Redesigning an antibody Fv against a sigma-70 family sigma factor

The binder covers a mostly helical surface of a sigma-70 family RNA polymerase sigma factor from the Terrabacteria group, where arginines and lysine border exposed nonpolar side chains. All structures and outcomes here are computed predictions, untested by experiment.

Target, possibly a single domain: MNDAEYAQVVVMFEELASLPGGDARCERLRTQLIESCLPLTRHIALRYRGRGQAHEDLVQAASVGLVSAVNRFDLAKGKDFLAFAIPTMMGEVRKHFRDRGWD

Starting Fv: VH: QVQLVQSGAEVKKPGSSVKVSCKASGGTLSGYAISWVRQAPGQGLEWMGGIEEGGVPPNYAQKFQGRVTITADESTSTAYMELSSLRSEDTAVYYCARDADYDDDDYYSFFHGLGIWGQGTTVTVSS VL: QSALTQPASVSASPGQSITISCTGTSSPGVIRVFYSWYQQHPGKAPKLLIFDATDRPSGVSHRFSGSKSGNTASLTISGLQAEDEADYYCSSLELIIGLVFGTGTKVTVL

Modelled complex:
């Protein structure tokens, strides 16, 4: 994800924050945010490469984290989205390692 | 108050190996990332690698890949770093460091900075 | 690339404020998060001053503050004191390769 793509992600979160709860546009924006950030799941998978887990399984675990991060991120708390999303995705990948009993 | 206590200074010959220990007292290493960082005389800090909790294998800096091995023994709350094929440029102070504690109600937060450092272990490599 | 560049040295008089920059090169596919700052006095282990770019650990003076804009993180030391004379390092996680430390800045109190 390049700087221009991330700037659009930030704009979408700002738009999402401006909408009342329950607005139908919130679900559309969250879907767009998830789709825009999908390349991030591949970066997370690359971080954990070569450690006995298939690439697609790592991408899937990171994607669970991405969806959670998009749904839970609160712009009002003053944190950058990547600073919230990256640990959330890493946490799901670490959970994946624990659940698979990586020996 | 968690403290990281490292093994004592070592003098080594080129081509040998060194293994430095890092013991947590007053707390645990379980559930925290542990990093190894070195500093050559008059030089900056250099990350060598680290071990994450939860059975994830260690991550090594490319410069040290193949020469460094990082392990942990949870039963003794001790981490280890072994550096093989030593050269004179490996003369440095070697630090272990643990993630800072953080208050987080969310399951997915970890690794925000190296908050707890060992005292350092001087390794001198000379013929 | 991949290094975090800091000025080699900064000096100021007691009571002044200084700012230390920490700049990563922009490259495709490089993601840096978790900016932190460390203080190191001679012969001592580094001490964490700032994590998550802006947050202070308990017990760190409010004279230390951190910020980030684009590829540059900054540490500001206000009300400079003699004890602030030390080396300062930034750090970040480069997602794919691991932790990276900045080149270091020697702060001299005149």
């Amino acid at each position: 994800m390049n700087d221009a793509e991330y700037a659009q992600v930030v704009v979408m979160f700002e738009e999402l924050a401006s909408l009342p709860g329950g607005d139908a546009r919130c679900e559309r924006l969250r879907t767009q945010l998830i789709e825009s950030c999908l390349p991030l799941t591949r970066h997370i998978a690359l971080r954990y490469r070569g450690r006995g887990q298939a690439h697609e399984d790592l991408v899937q675990a990171a994607s669970v984290g991405l969806v959670s991060a998009v749904n839970r991120f609160d712009l009002a708390k003053g944190k950058d989205f990547l600073a919230f999303a990256i640990p959330t995705m890493m946490g799901e990948v670490r959970k994946h390692f624990r659940d698979r009993g990586w020996d | 108050q968690v403290q990281l206590v490292q093994s004592g200074a070592e003098v080594k010959k080129p081509g040998s190996s060194v293994k430095v220990s890092c013991k947590a007292s007053g707390g645990t290493l379980s559930g925290y990332a542990i990093s190894w960082v070195r500093q050559a005389p008059g030089q900056g800090l250099e990350w060598m690698g680290g071990i994450e909790e939860g059975g994830v294998p260690p991550n090594y800096a490319q410069k040290f890949q193949g020469r460094v091995t990082i392990t942990a023994d949870e039963s003794t709350s001790t981490a280890y770093m072994e550096l093989s094929s030593l050269r004179s440029e490996d003369t440095a102070v070697y630090y272990c460091a643990r993630d800072a504690d953080y208050d987080d109600d969310d399951y997915y937060s970890f690794f925000h900075g190296l908050g707890i450092w060992g005292q350092g272990t001087t390794v001198t490599v000379s013929s | 690339q991949s290094a975090l560049t800091q000025p080699a040295s900064v000096s100021a008089s007691p009571g002044q404020s200084i700012t230390i920059s920490c700049t990563g090169t922009s490259s495709p596919g490089v993601i840096r998060v978790f900016y932190s700052w460390y203080q190191q006095h001679p012969g001592k282990a580094p001490k964490l001053l700032i994590f998550d770019a802006t947050d202070r650990p308990s017990g760190v003076s409010h004279r230390f503050s951190g910020s980030k804009s684009g590829n540059t993180a900054s540490l500001t030391i206000s009300g400079l004191q003699a004890e602030d004379e030390a080396d300062y390092y930034c750090s970040s996680l480069e997602l794919i390769i691991g932790l990276v430390f900045g080149t270091g800045t020697k702060v001299t109190v005149l």

Binder residues are marked VH or VL and numbered sequentially along each chain; unmarked residues belong to the target. Each round modifies the parent sequence, the best design so far.

1. Could VH Asp106Glu boost affinity for the target? No, predicted binding stays about level. In CDR-H3, VH Asp106 only grazes Arg72 and Phe84, while the longer glutamate forms a salt bridge with Arg72. Losses elsewhere may offset this: VH Glu53 releases Arg94, and VH Phe110 leaves Pro87. The parent sequence is kept.

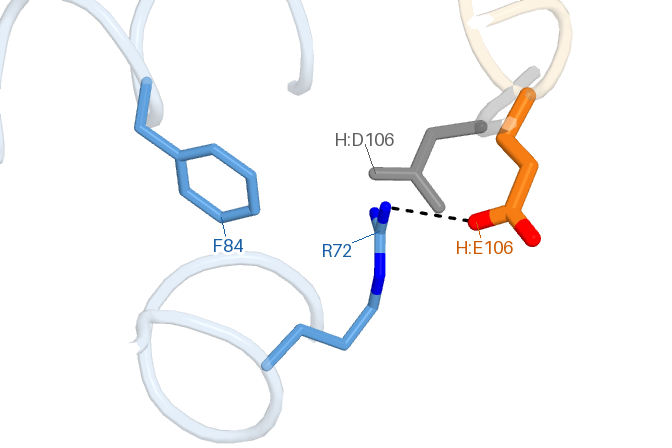
VH Asp106Glu near Arg72 and Phe84, with the old side chain gray, the new one orange and target residues blue. Each close-up shows one of several predicted models, with close polar atoms joined by dashes; the text counts only contacts that most of the models share.

2. How would binding shift with VL Phe34Leu and VL Leu95Ile? It is predicted to change little. In CDR-L1, the leucine keeps the phenylalanine's contact with Pro87 and adds Ala83. In CDR-L3, the isoleucine loses Ile44 but retains His43, Ile86 and a backbone hydrogen bond to Arg47. These nonpolar exchanges may be neutral or may cancel, and neither is adopted.

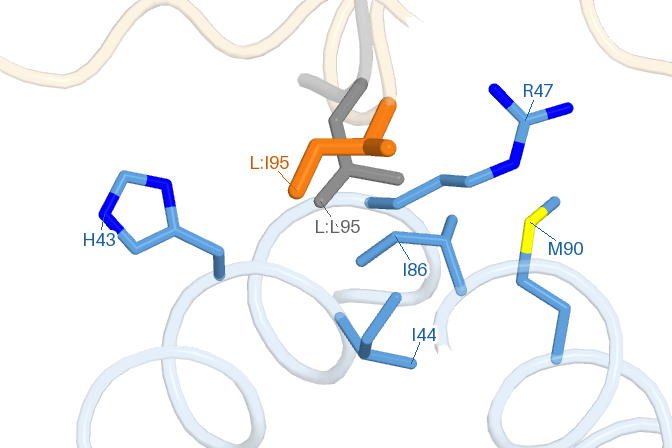
VL Leu95Ile with His43, Ile44, Arg47, Ile86 and Met90.

3. What happens to binding in the VH Tyr107Val variant? It likely stays put in the model. The CDR-H3 tyrosine has no stable contact in this parent sequence, whereas valine rests against Phe84 and Pro87. The contacts do not explain why this brings no gain. The tyrosine stays.

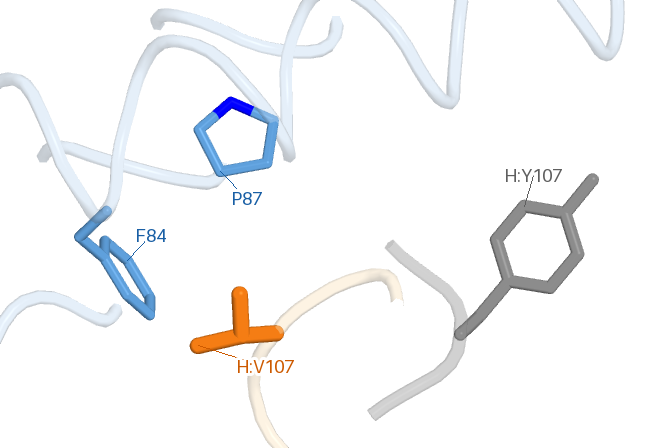
VH Tyr107Val near Phe84 and Pro87, with the old binder laid onto the new pose.

4. Could VH Val56Ile with VL Phe34Leu raise affinity? Yes, predicted binding improves. In CDR-H2, isoleucine meets Tyr48, Arg94 and Phe97 just as valine does, and its extra carbon may fill that largely aromatic site better. VL Leu34 again adds Ala83 to Pro87. Neither replacement is tested alone, so the credit is shared, and both enter the parent sequence.

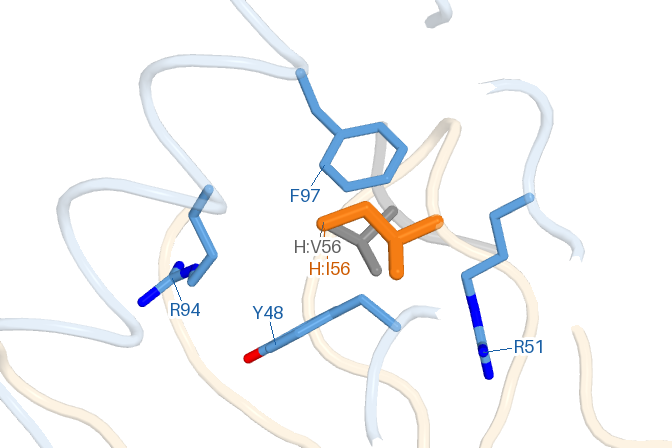
VH Val56Ile among Tyr48, Arg51, Arg94 and Phe97.

5. How would binding shift if the binder took on VH Gly55Ser? It is predicted to strengthen. The CDR-H2 glycine merely brushes Asp103, while serine lies against Phe97 and Arg98, and nearby VH Glu53 now packs on Arg98 too. A small side chain seems to seat this loop more snugly. The serine is carried forward.

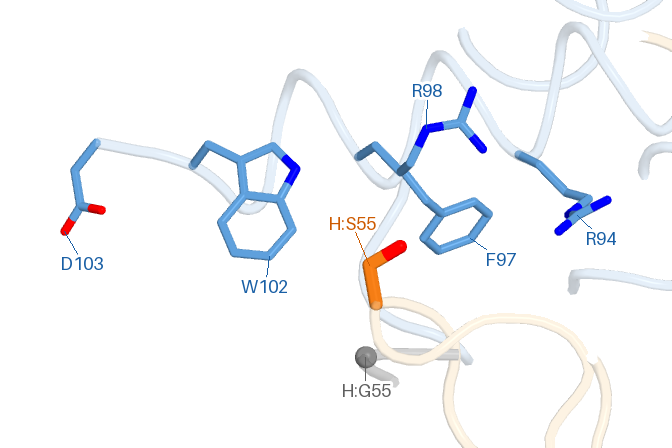
VH Gly55Ser with Arg94, Phe97, Arg98, Trp102 and Asp103.

6. What happens to binding with VH Phe110Pro and VH His112Phe? The model has it going up. Proline gives up the phenylalanine's contacts with Pro87, Met90 and Arg94, and VH Phe112 only skims Arg47, Met90 and Arg94, where histidine had no lasting contact. The benefit may be indirect, through a reshaped CDR-H3: VH Tyr107 gains Phe73, and VH Ser55 gains a hydrogen bond to the Phe97 backbone. Both replacements join the parent sequence, their separate effects unknown.

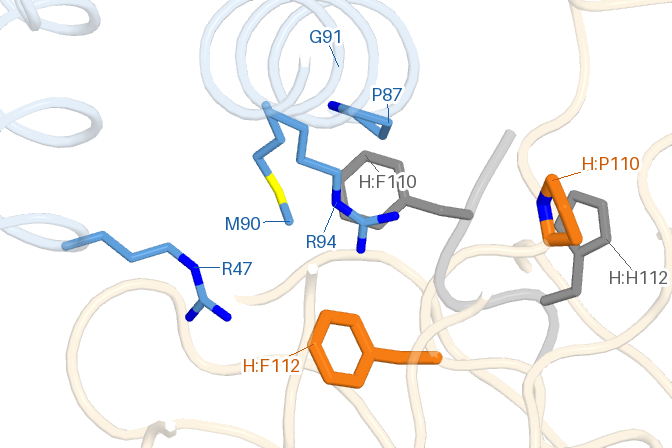
VH Phe110Pro and VH His112Phe with Arg47, Pro87, Met90, Gly91 and Arg94.

7. Could VH Pro57Ile boost affinity? No, predicted binding falls sharply. The CDR-H2 proline packs against Arg51 and hydrogen-bonds to it through the backbone. Isoleucine touches Tyr48, Arg51, Arg94 and Phe97 but loses that bond, while VH Ser55 leaves Phe97 and VH Glu52 loses its salt bridge to Arg94. Proline's rigidity probably organizes the loop, and it is retained.

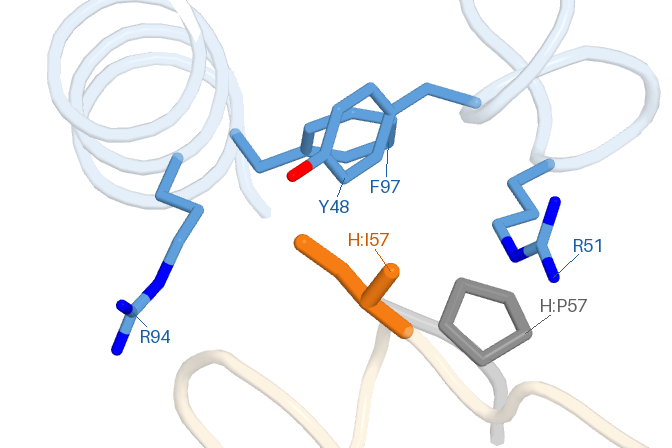
VH Pro57Ile with Tyr48, Arg51, Arg94 and Phe97.

8. How would binding shift with VH Ser109Asp and VL Gly98Pro? It is expected to weaken greatly. The CDR-H3 serine rests on Pro87; aspartate does not, and VH Tyr107 slips off Phe73 and Asp74. In CDR-L3, glycine and proline alike just graze Arg47. A charge beside nonpolar Pro87 or a constrained light-chain backbone could be responsible. Both are discarded.

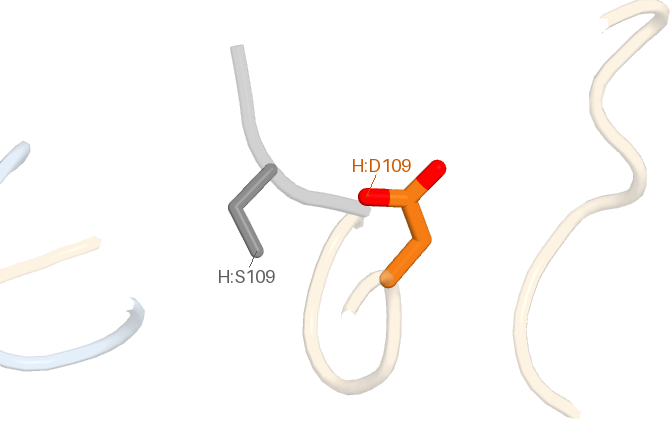
VH Ser109Asp, with the old binder laid onto the new pose and no target residue close enough to draw.

9. What happens to binding with VH Tyr107Leu and VL Ile96Phe? Predicted binding drops steeply. Unlike in round 3, the tyrosine now lies against Phe73, Asp74, Lys77, Lys79 and Phe84, with hydrogen bonds to Asp74 and Lys79. Leucine holds none of these. In CDR-L3, phenylalanine adds His43 and Arg47 to isoleucine's Leu46 contact. Losing the tyrosine is a plausible cause, though not an isolated one. The parent sequence stands.

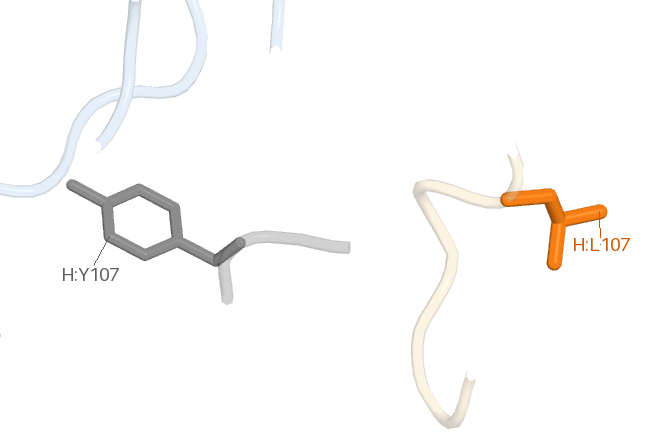
VH Tyr107Leu, with the old binder laid onto the new pose and no target residue near enough to show.

10. Could VH Ile56Lys with VL Leu34Glu increase affinity? No, predicted binding is far weaker, and the model cannot place the binder reliably. In the parent sequence, the isoleucine sits against Tyr48, Arg94 and Phe97, and the leucine against Pro87. Charges probably suit these sites poorly, with lysine also facing an arginine, but either replacement could dominate. Neither is kept.

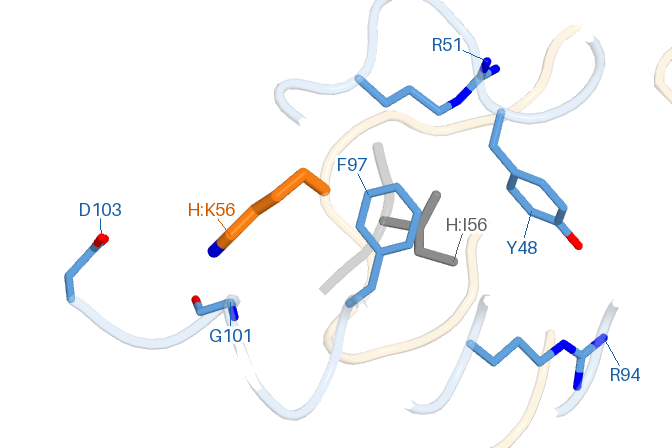
VH Ile56Lys laid onto the earlier pose, with Tyr48, Arg51, Arg94, Phe97, Gly101 and Asp103.

11. How would binding shift with VL Leu34Asn alone? It would likely weaken, according to the model. Leucine packs against Pro87, whereas the similarly sized but polar asparagine scarcely reaches it. VH Ser55 and VH Tyr107 also lose hydrogen bonds. Together with the phenylalanine and glutamate variants, this suggests that Pro87 needs a nonpolar partner here. Leucine remains.

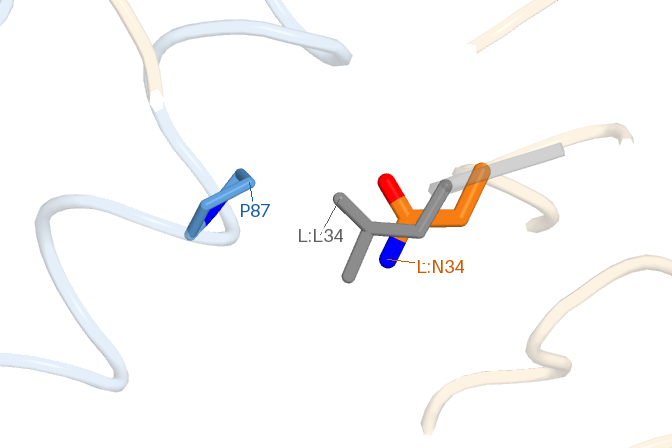
VL Leu34Asn beside Pro87.

12. What happens to binding with VH Ile56Val and VL Gly98Tyr? It goes far down in the prediction, and no dependable pose emerges. Valine fits against Tyr48, Arg94 and Phe97 in the starting design, so suspicion falls more on the tyrosine, which may crowd CDR-L3 where glycine just brushes Arg47. The pair is set aside.

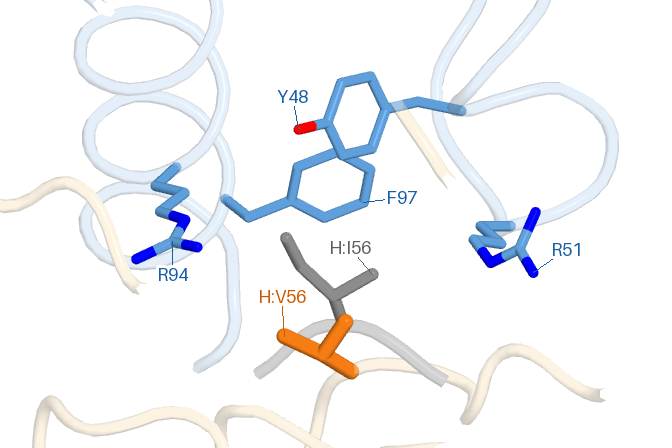
VH Ile56Val laid onto the earlier pose, with Tyr48, Arg51, Arg94 and Phe97.

13. Could VH Ser55Trp with VH Ser109Met boost affinity? No, a large loss is predicted. Tryptophan lies against Phe97 and Arg98 but lacks serine's hydrogen bonds to their backbone. Methionine loses the other serine's contact with Pro87, and VH Tyr107 leaves Phe73. Either side chain may be too bulky for its loop. Both serines stay.

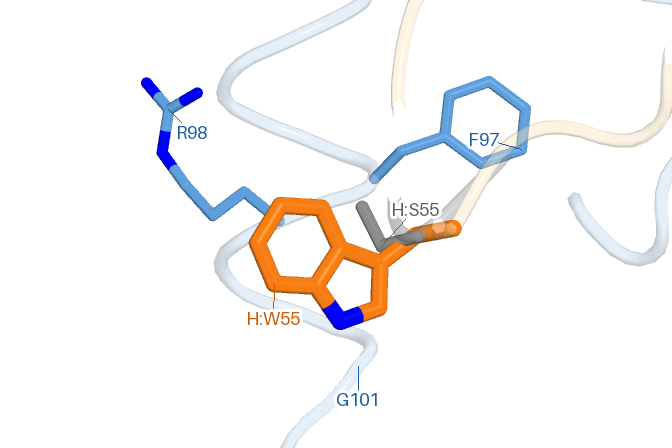
VH Ser55Trp with Phe97, Arg98 and Gly101.

14. How would binding shift with VH Ile56Val and VH Tyr107Ser? It is predicted to weaken. Valine preserves the contacts with Tyr48, Arg94 and Phe97, but serine abandons the tyrosine's whole patch around Phe73 and Lys79. That echoes round 9, although the smaller valine may contribute. The milder loss here also adds to the suspicion on VL Tyr98 in round 12. The parent sequence is unchanged.

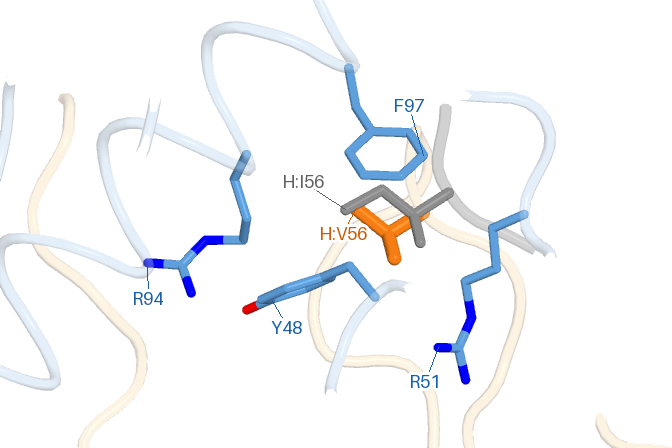
VH Ile56Val among Tyr48, Arg51, Arg94 and Phe97.

15. What happens to binding in the VH Glu53Asp variant? It is expected to stay about the same. Either acid at this CDR-H2 position packs against Arg98 and forms a salt bridge with it, although VH Ser55 loses its hydrogen bond to Phe97 in the variant. Charge seems to matter more than length here. Glutamate is kept.

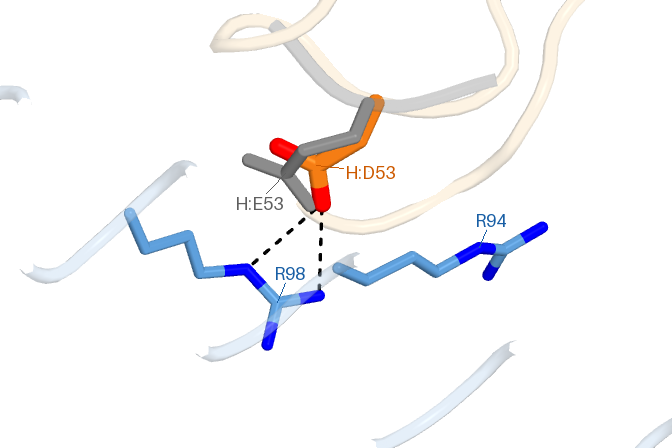
VH Glu53Asp near Arg94 and Arg98.

The best design comes from round 6 and carries VH Gly55Ser, VH Val56Ile, VH Phe110Pro, VH His112Phe and VL Phe34Leu. It is predicted to bind far better than the starting Fv, with a confidently modelled interface.

Final Fv: VH: QVQLVQSGAEVKKPGSSVKVSCKASGGTLSGYAISWVRQAPGQGLEWMGGIEEGSIPPNYAQKFQGRVTITADESTSTAYMELSSLRSEDTAVYYCARDADYDDDDYYSPFFGLGIWGQGTTVTVSS VL: QSALTQPASVSASPGQSITISCTGTSSPGVIRVLYSWYQQHPGKAPKLLIFDATDRPSGVSHRFSGSKSGNTASLTISGLQAEDEADYYCSSLELIIGLVFGTGTKVTVL

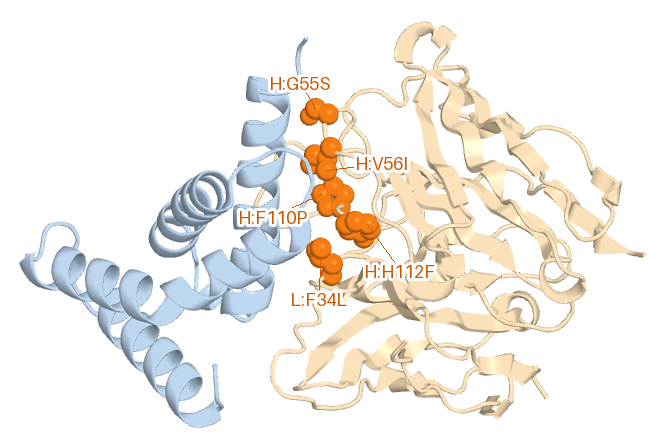
The final complex, with the target pale blue, the binder pale orange and side chains that differ from the start as orange spheres.

The predictions favor a CDR-H2 with acids at VH 52 and VH 53 facing Arg47, Arg94 and Arg98, serine at VH 55 bonding to the target backbone, a branched nonpolar residue at VH 56 against Tyr48 and Phe97, and proline at VH 57 beside Arg51. In CDR-H3, they favor the loop bearing VH Pro110 and VH Phe112, in which VH Tyr107 spans the patch around Phe73, VH Ser109 meets Pro87 and VH Phe111 covers Pro87, Met90 and Arg94. The light chain supplies nonpolar side chains, at VL 34 for Pro87 and at VL 95 for His43.

They disfavor replacing VH Pro57 or putting a polar residue at VL 34. Less certainly, since the evidence comes from paired replacements, they argue against charge at VH 56, bulk at VH 55, bulk or charge at VH 109, removing an engaged VH Tyr107, and replacing VL Gly98. Added contacts alone do not ensure better predicted binding, especially when existing hydrogen bonds are the price.